# Swapping side chains on a minibinder for a DUF4128 protein

The target was a DUF4128 domain-containing protein from Hyphomicrobiales.

Target sequence: MAAGTDAIIFKAVTDRLLALPGVLPIAAPNVVFPAAGQPLPPKYLRLAFLPNQTRQITMGNDPQQKRGLFQVSVVWPVGQGIIGALDVADQVIDHFKNQTLFASGVKITISSEPWAAGPLQEGERVQIPVTIPYIAFEPEN

Starting binder sequence: DQAIDRLIMAHLTAGRSPAEFDRALLELGYSEAERRELVQEYAGFREQFQRMQAEFRREARGGHQ

Predicted structure:
């Protein structure tokens, strides 16, 4: 069942992020954030998982590659500058660049050049999105 | 290719349509076949990205309480 490979990729990349020393609170896709009854943290990371859902790499002759984008947005309060957010973005970039992750038989190769964009302001928050391209290699069946 | 990933994210962040993305690819010299594949990929990413951005916007407003 090919649905398991995207879950494996997302878990492996998220686990890598959680291994970053001093990692800020993480807003993961489809997870309640903040926890019920808690205020939104002033500083946090928002994860986005953008697997390539339209690529036809499983046409029977080369089912081994799944590419996509993992995004870690550094969220900071408006009015406090962005130097701290940029430092966190740099830490995320350094933590992921050139890494190869292995999980459940899937090899995940991370780009040598993840990058930060922004800042993007929305309401009382500013975000610095960090984009982390990957290519995952499935085991053959 | 990281250049294409940067172009994708720039267009997603700017909210550009698949047609606008196709135009940018044409200006960069991509073939029709390449553009068809990349535009299809972009459209899929765009849907997911827009949903996630909507979640962020709700969070940013909710933090106003």
């Amino acid at each position: 069942m090919a649905a398991g490979t995207d879950a494996i990729i997302f878990k492996a990349v998220t686990d890598r992020l959680l291994a970053l020393p001093g990692v800020l609170p993480i807003a993961a896709p489809n997870v309640v954030f903040p926890a019920a009854g808690q205020p939104l943290p002033p500083k946090y990371l928002r994860l986005a998982f953008l697997p390539n859902q339209t690529r036809q790499i499983t046409m029977g002759n080369d089912p081994q590659q799944k590419r996509g984008l993992f995004q870690v947005s550094v969220v900071w309060p408006v009015g406090q500058g962005i130097i701290g957010a940029l430092d966190v973005a740099d830490q995320v970039i350094d933590h992921f660049k050139n890494q190869t992750l292995f999980a459940s038989g899937v090899k995940i190769t991370i780009s040598s050049e993840p990058w930060a964009a922004g800042p993007l302001q929305e309401g009382e928050r500013v975000q610095i999105p960090v984009t982390i391209p990957y290519i995952a290699f499935e085991p053959e069946n | 290719d990281q250049a294409i990933d940067r172009l994708i994210m720039a267009h997603l962040t700017a909210g550009r349509s698949p047609a606008e993305f196709d135009r940018a690819l044409l200006e960069l010299g991509y073939s029709e076949a390449e553009r068809r594949e990349l535009v299809q990929e972009y459209a899929g990413f765009r849907e997911q990205f827009q949903r996630m951005q909507a979640e962020f916007r709700r969070e940013a407003r909710g933090g106003h309480q």

Every structure and every effect on binding described here came from a computational assessment of a predicted interface, and none was measured.

## Helix 1 and helix 3

The first design made two swaps in the binder's helix 1, I4T/D5M. The starting binder could not be placed reliably on the target, so neither old residue had assignable contacts. The pair scored below the start, which remained the running best. The new complex was also uncertain, and the loss could not be traced to either swap.

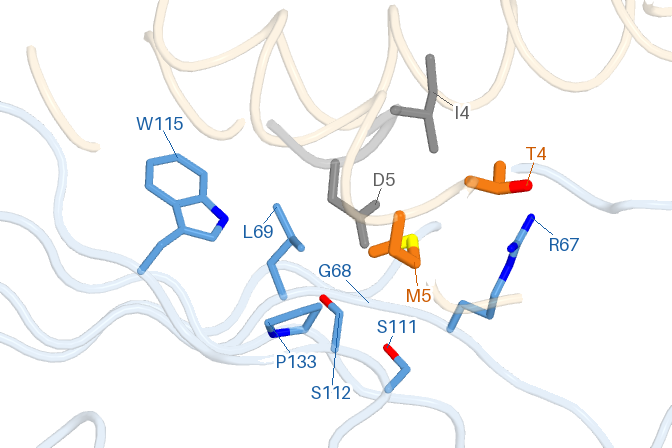
I4T/D5M near target L69, S112, W115 and P133, with old side chains in gray, new ones in orange and target residues in blue. These views use one predicted model apiece and draw its polar contacts as dashes; the text counts only contacts that most of the models share.

D5N changed only the aspartate, whose partners were unknown, to a neutral amide of similar shape. This design scored below the running best. Both designs that removed the negative charge at position 5 had lost ground, but without a dependable pose, a role for that charge was only a guess.

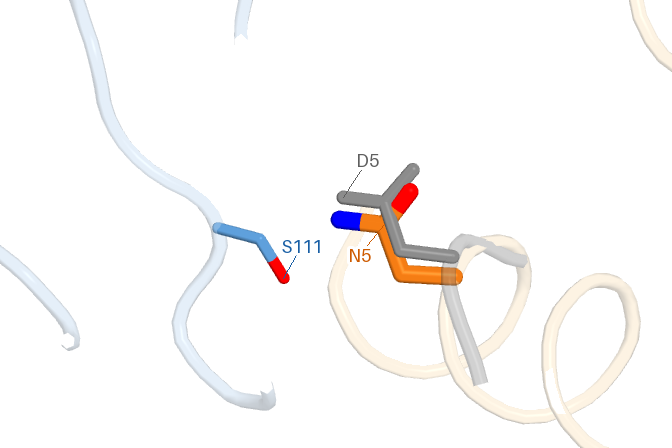
D5N near target S111, with the old binder laid onto the new pose.

In helix 3, Q53N shortened a binder glutamine that likewise had no established contacts. It came in below the running best. The binder's position stayed unresolved, so no contact explained the result, although asparagine generally suits a helix less well than glutamine.

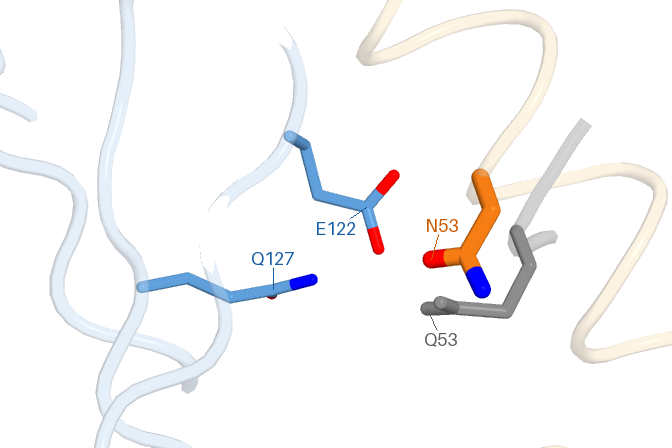
Q53N beside target E122 and Q127.

F45R replaced an aromatic ring in helix 3, again with no known partners, by a flexible, positively charged side chain. The design scored about level with the running best and was not kept. With both complexes uncertain, the tie said little about what this position needed.

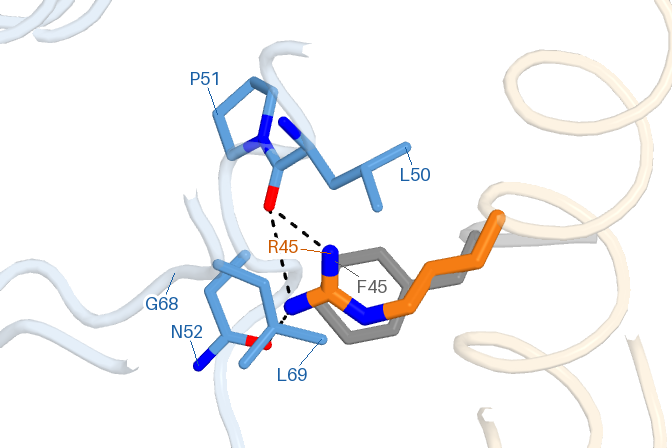
F45R among target L50, P51, N52, G68 and L69.

Back in helix 1, R6P put proline in place of an arginine whose contacts were still undefined. The result fell below the running best. No reliable pose emerged, but proline lacks the backbone NH used in helical hydrogen bonding and may have disturbed the helix.

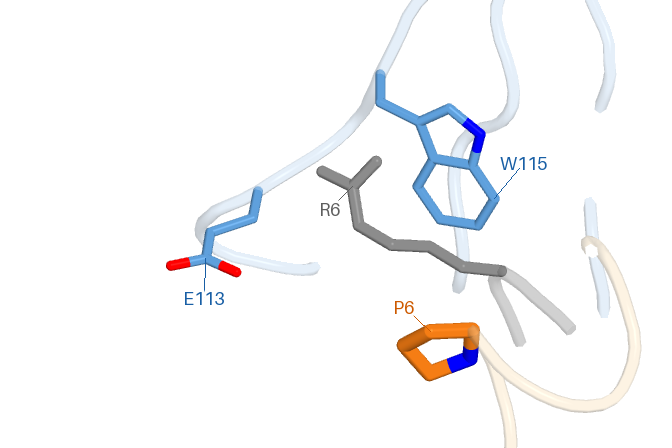
R6P next to target E113 and W115.

T13L/F45Y changed both helices, exchanging a small polar residue for leucine and adding a hydroxyl to the ring at position 45. Neither old residue had contacts that could be trusted. This design scored above the start and became the running best, carrying both swaps forward.

The binder now had a defined position on the target's strands. Its L13 lay against target P129, and its Y45 against target L50, N52 and L69. Leucine plausibly suited the nonpolar proline ring, while tyrosine suited a patch that mixed leucines with a polar amide. Because the swaps arrived together, neither could take the credit alone.

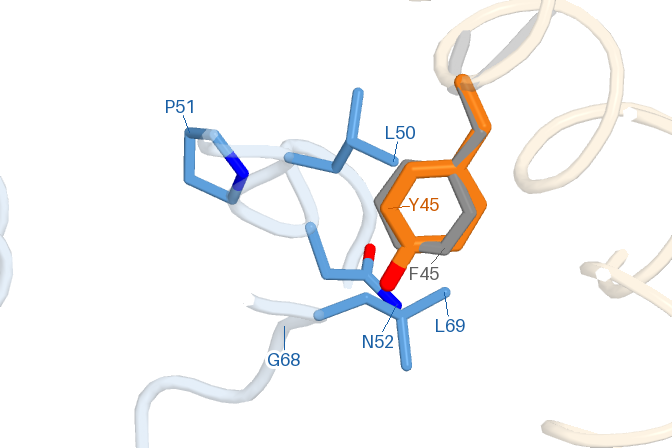
F45Y among target L50, P51, N52, G68 and L69.

## The target's P129, W115 and R46 patches

L13E put a carboxylate where the binder's leucine had rested on target P129. It scored below the running best. The glutamate only grazed target Q71, A117, L120 and P129. Elsewhere, binder D5 gained a salt bridge to target R55, among other shifts, and binder F56 lost its contact with target R46. A charged group was probably a poor substitute for leucine on this largely nonpolar patch.

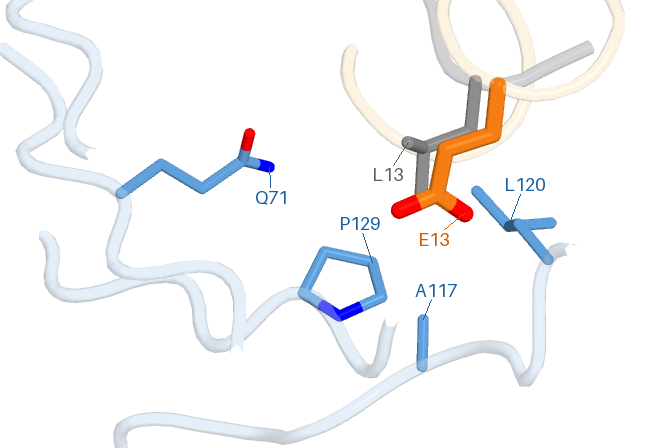
L13E with target Q71, A117, L120 and P129.

In the running best, binder R6 formed a salt bridge with target E113 and leaned on target W115. R6Y exchanged it for a neutral aromatic residue, and the design scored below the running best. The binder could no longer be placed with confidence. Tyrosine could not supply the charge pairing, and its rigid ring may have fitted beside the tryptophan less easily than arginine's flexible chain.

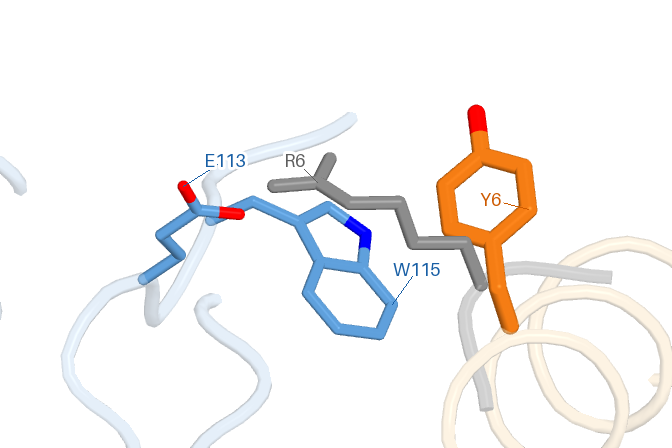
R6Y next to target E113 and W115.

E59M, toward the end of helix 3, replaced a glutamate that hydrogen-bonded to target Y44 and formed a salt bridge with target R46. The design ended up below the running best. Methionine traded those interactions for packing on target F33, while binder F56 lost contact with target Q127, and binder R57 and A60 with target E122. New contacts farther away, including binder Q2 on target S112, apparently did not compensate for the changes at this end of the helix.

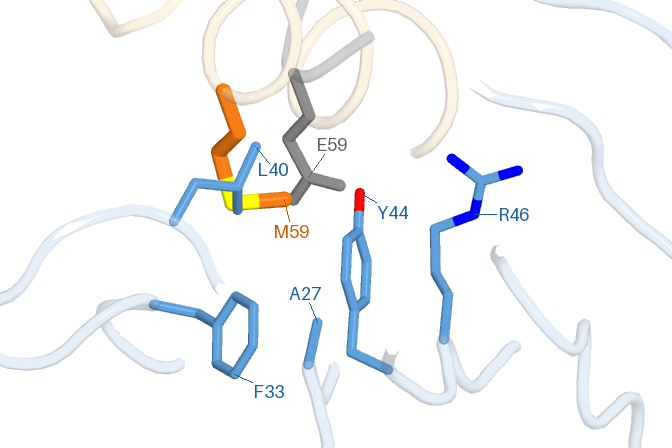
E59M with target A27, F33, L40, Y44 and R46.

M9Y introduced a ring where the binder's methionine nestled against target W115 and T131. This design scored far below the running best, and its pose became uncertain. Methionine can bend to follow a surface, so a likely explanation was that the broader, stiffer tyrosine did not fit between helix 1 and the target's strands.

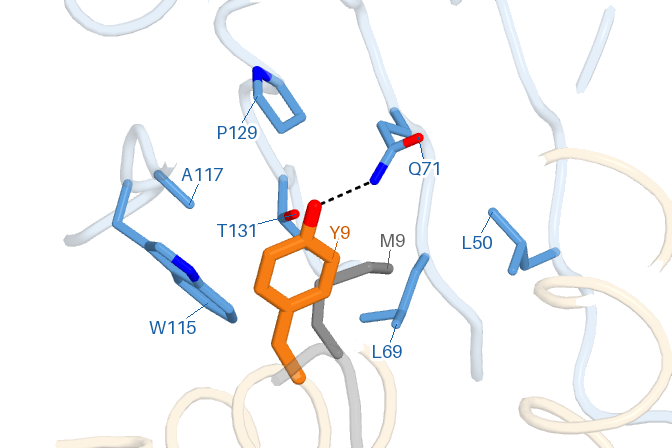
M9Y among target residues including L69, Q71, W115 and T131.

E59G removed the side chain that reached target Y44 and R46 altogether. The design scored above the running best and took its place, so G59 joined L13 and Y45.

Glycine made only glancing contact with target F33, and binder F56 lost its packing on target V75, E122 and Q127. These contacts did not explain the gain. Glycine may have let the end of the helix settle differently, in a way methionine could not. Since both swaps removed the salt bridge, its loss alone could not account for the earlier E59M result.

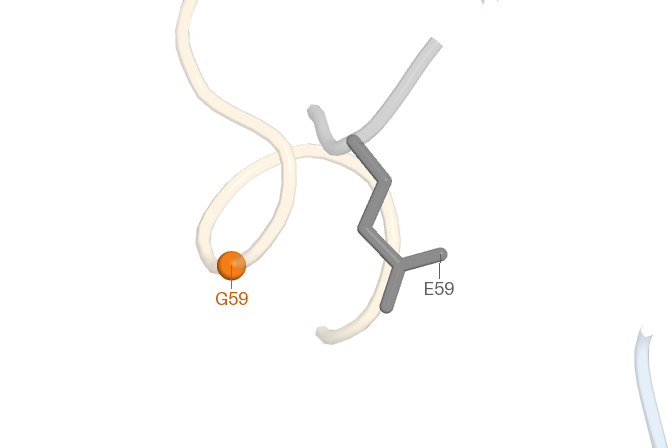
E59G, with the old binder laid onto the new pose and no target residue close enough to be drawn.

M9F/H64N replaced the methionine lying on target W115 and T131, along with a binder loop histidine that had no consistent partner. Together the swaps scored far below the running best, leaving no trustworthy pose. H64N could not be excluded as a cause, but the resemblance to M9Y suggested that position 9 had little tolerance for an aromatic ring, with or without a hydroxyl.

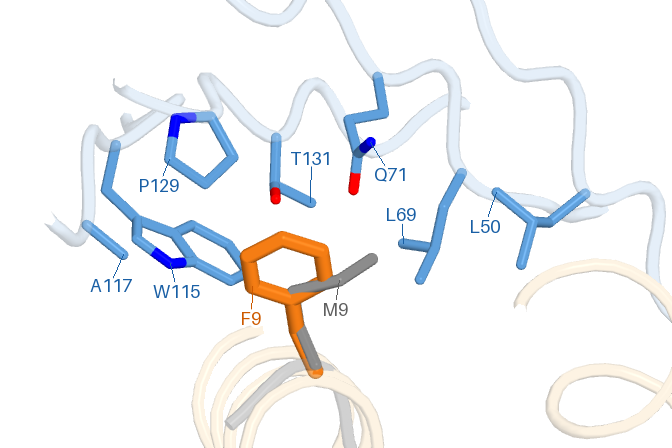
M9F among target residues including L69, Q71, W115 and T131.

## Helix 3 along the target's R46 to P51 strand

Q48I exchanged a binder glutamine, hydrogen-bonded to the backbone of target P51, for a branched hydrocarbon. It scored below the running best. Isoleucine rested on target L50, and contacts appeared elsewhere, including binder M9 on target Q71. The added packing probably did not repay the lost hydrogen bond, which an isoleucine side chain cannot make.

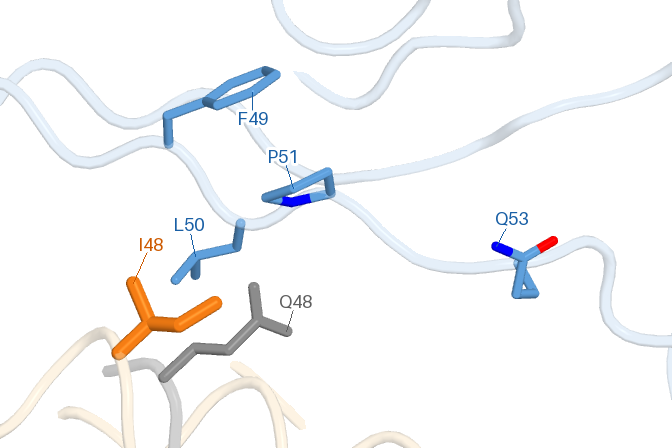
Q48I beside target F49, L50, P51 and Q53.

L38W/Q48M changed the same glutamine, the partner of target P51, and enlarged a binder leucine that had no lasting contact with the target. The design landed far below the running best. Binder M48 lay on target L50 without the backbone bond, as isoleucine had, and binder W38 found no steady partner. The bulky tryptophan may have added a penalty by disturbing the binder's own fold, but the two effects could not be separated.

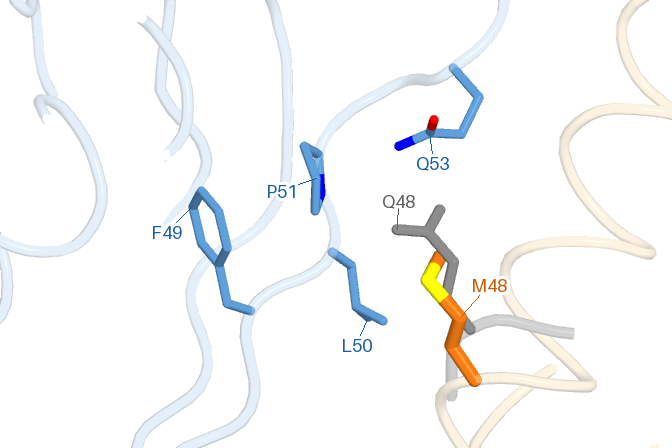
Q48M beside target F49, L50, P51 and Q53.

One helical turn along, binder M52 lay across target A48, F49 and L50. M52Q gave it a polar amide tip at about the same length. This design scored far above the running best, and Q52 was carried forward with L13, Y45 and G59.

The glutamine touched target P29 and hydrogen-bonded to the backbone of target F49. Nearby, binder F49 gained packing on target A48, and binder F56 on target A27. The amide probably satisfied an exposed backbone group and helped seat the helix. Even a strand with nonpolar side chains can offer polar partners along its backbone.

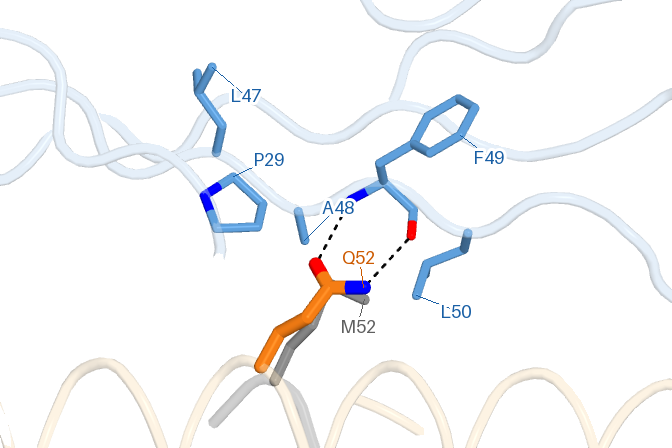
M52Q with target P29, L47, A48, F49 and L50.

Q53W placed a large indole ring where the binder's glutamine hydrogen-bonded to target R46. The design scored roughly even with the running best, so Q53 stayed. Tryptophan packed against target R46 and E122, while binder F49 reached target Q71 and binder H64 reached target P39. The new packing may have simply balanced the lost hydrogen bond.

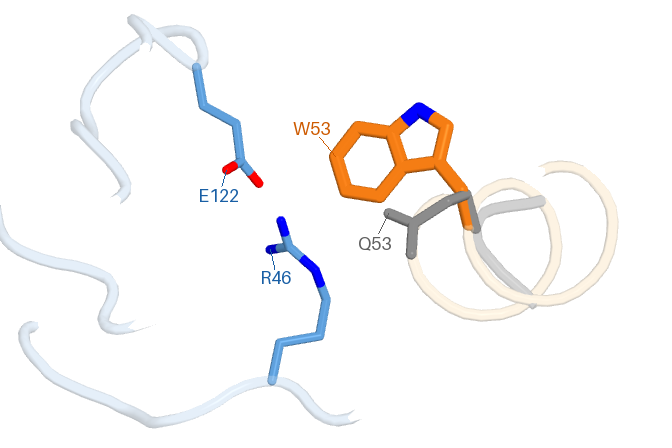
Q53W beside target R46 and E122.

Q52L substituted leucine for the glutamine that touched target P29 and bonded to the backbone of target F49. It scored below the running best. Leucine still met target P29 and also touched target A48, but the hydrogen bond was gone. Binder F49 lost contact with target A48 and binder F56 with target Y44, although binder E55 gained a bond to the backbone of target N30. With both methionine and leucine below glutamine, the amide was the likeliest source of the advantage at position 52.

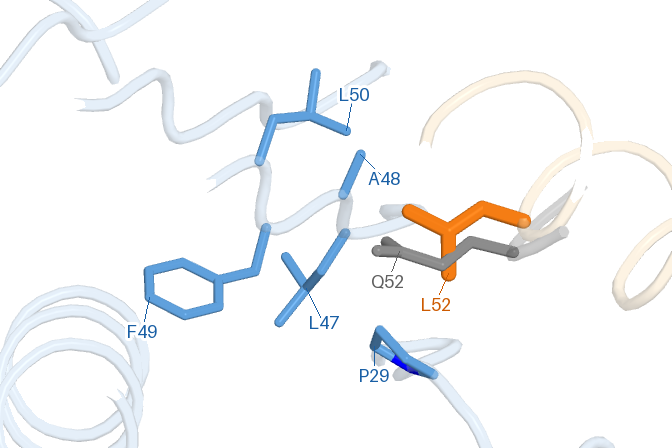
Q52L with target P29, L47, A48, F49 and L50.

## The interface as a whole

The best design overall carried T13L/F45Y/M52Q/E59G. It scored far above the start, and its interface was predicted with confidence.

Its sequence was: DQAIDRLIMAHLLAGRSPAEFDRALLELGYSEAERRELVQEYAGYREQFQRQQAEFRRGARGGHQ

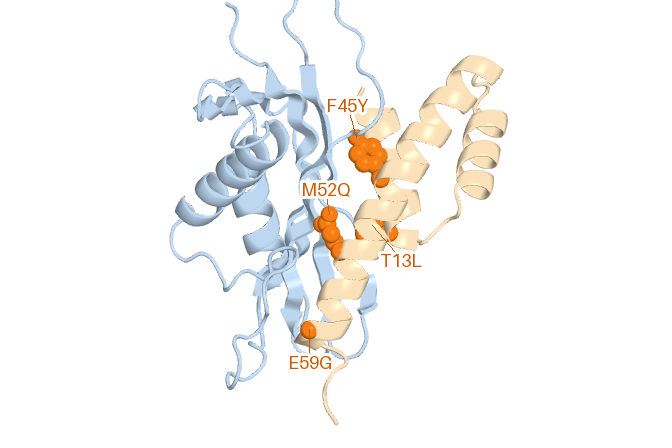
The whole final complex, with the target in pale blue, the binder in pale orange and the side chains that differ from the start as orange spheres.

The predictions favored a helix 3 that offered hydrogen bonds to the target's strand backbone. Glutamines at binder positions 48 and 52 reached target P51 and F49, respectively, and designs with nonpolar residues at either position scored below their glutamine counterparts. Aromatic residues surrounded these bonds. Binder Y45 covered target L50, G68 and L69 and, like binder E41, hydrogen-bonded to target N52. Binder F49 lay on target A48 and L50, and binder F56 on target A27, Y44 and R46, though neither phenylalanine was varied. Position 53 accepted glutamine or tryptophan against target R46, and position 59 did best as glycine, for reasons that remained unclear.

On helix 1, predicted binding favored nonaromatic, hydrophobic side chains at positions 9 and 13, with methionine against target L69 and T131 and leucine against target L120 and P129. Binder Q2, D5 and R6 gathered around target W115, and no design that replaced D5 or R6 improved on its parent. The predictions argued against proline or tyrosine at binder position 6, an aromatic ring at 9, a negative charge at 13, and trading the backbone hydrogen bonds at 48 and 52 for hydrophobic packing.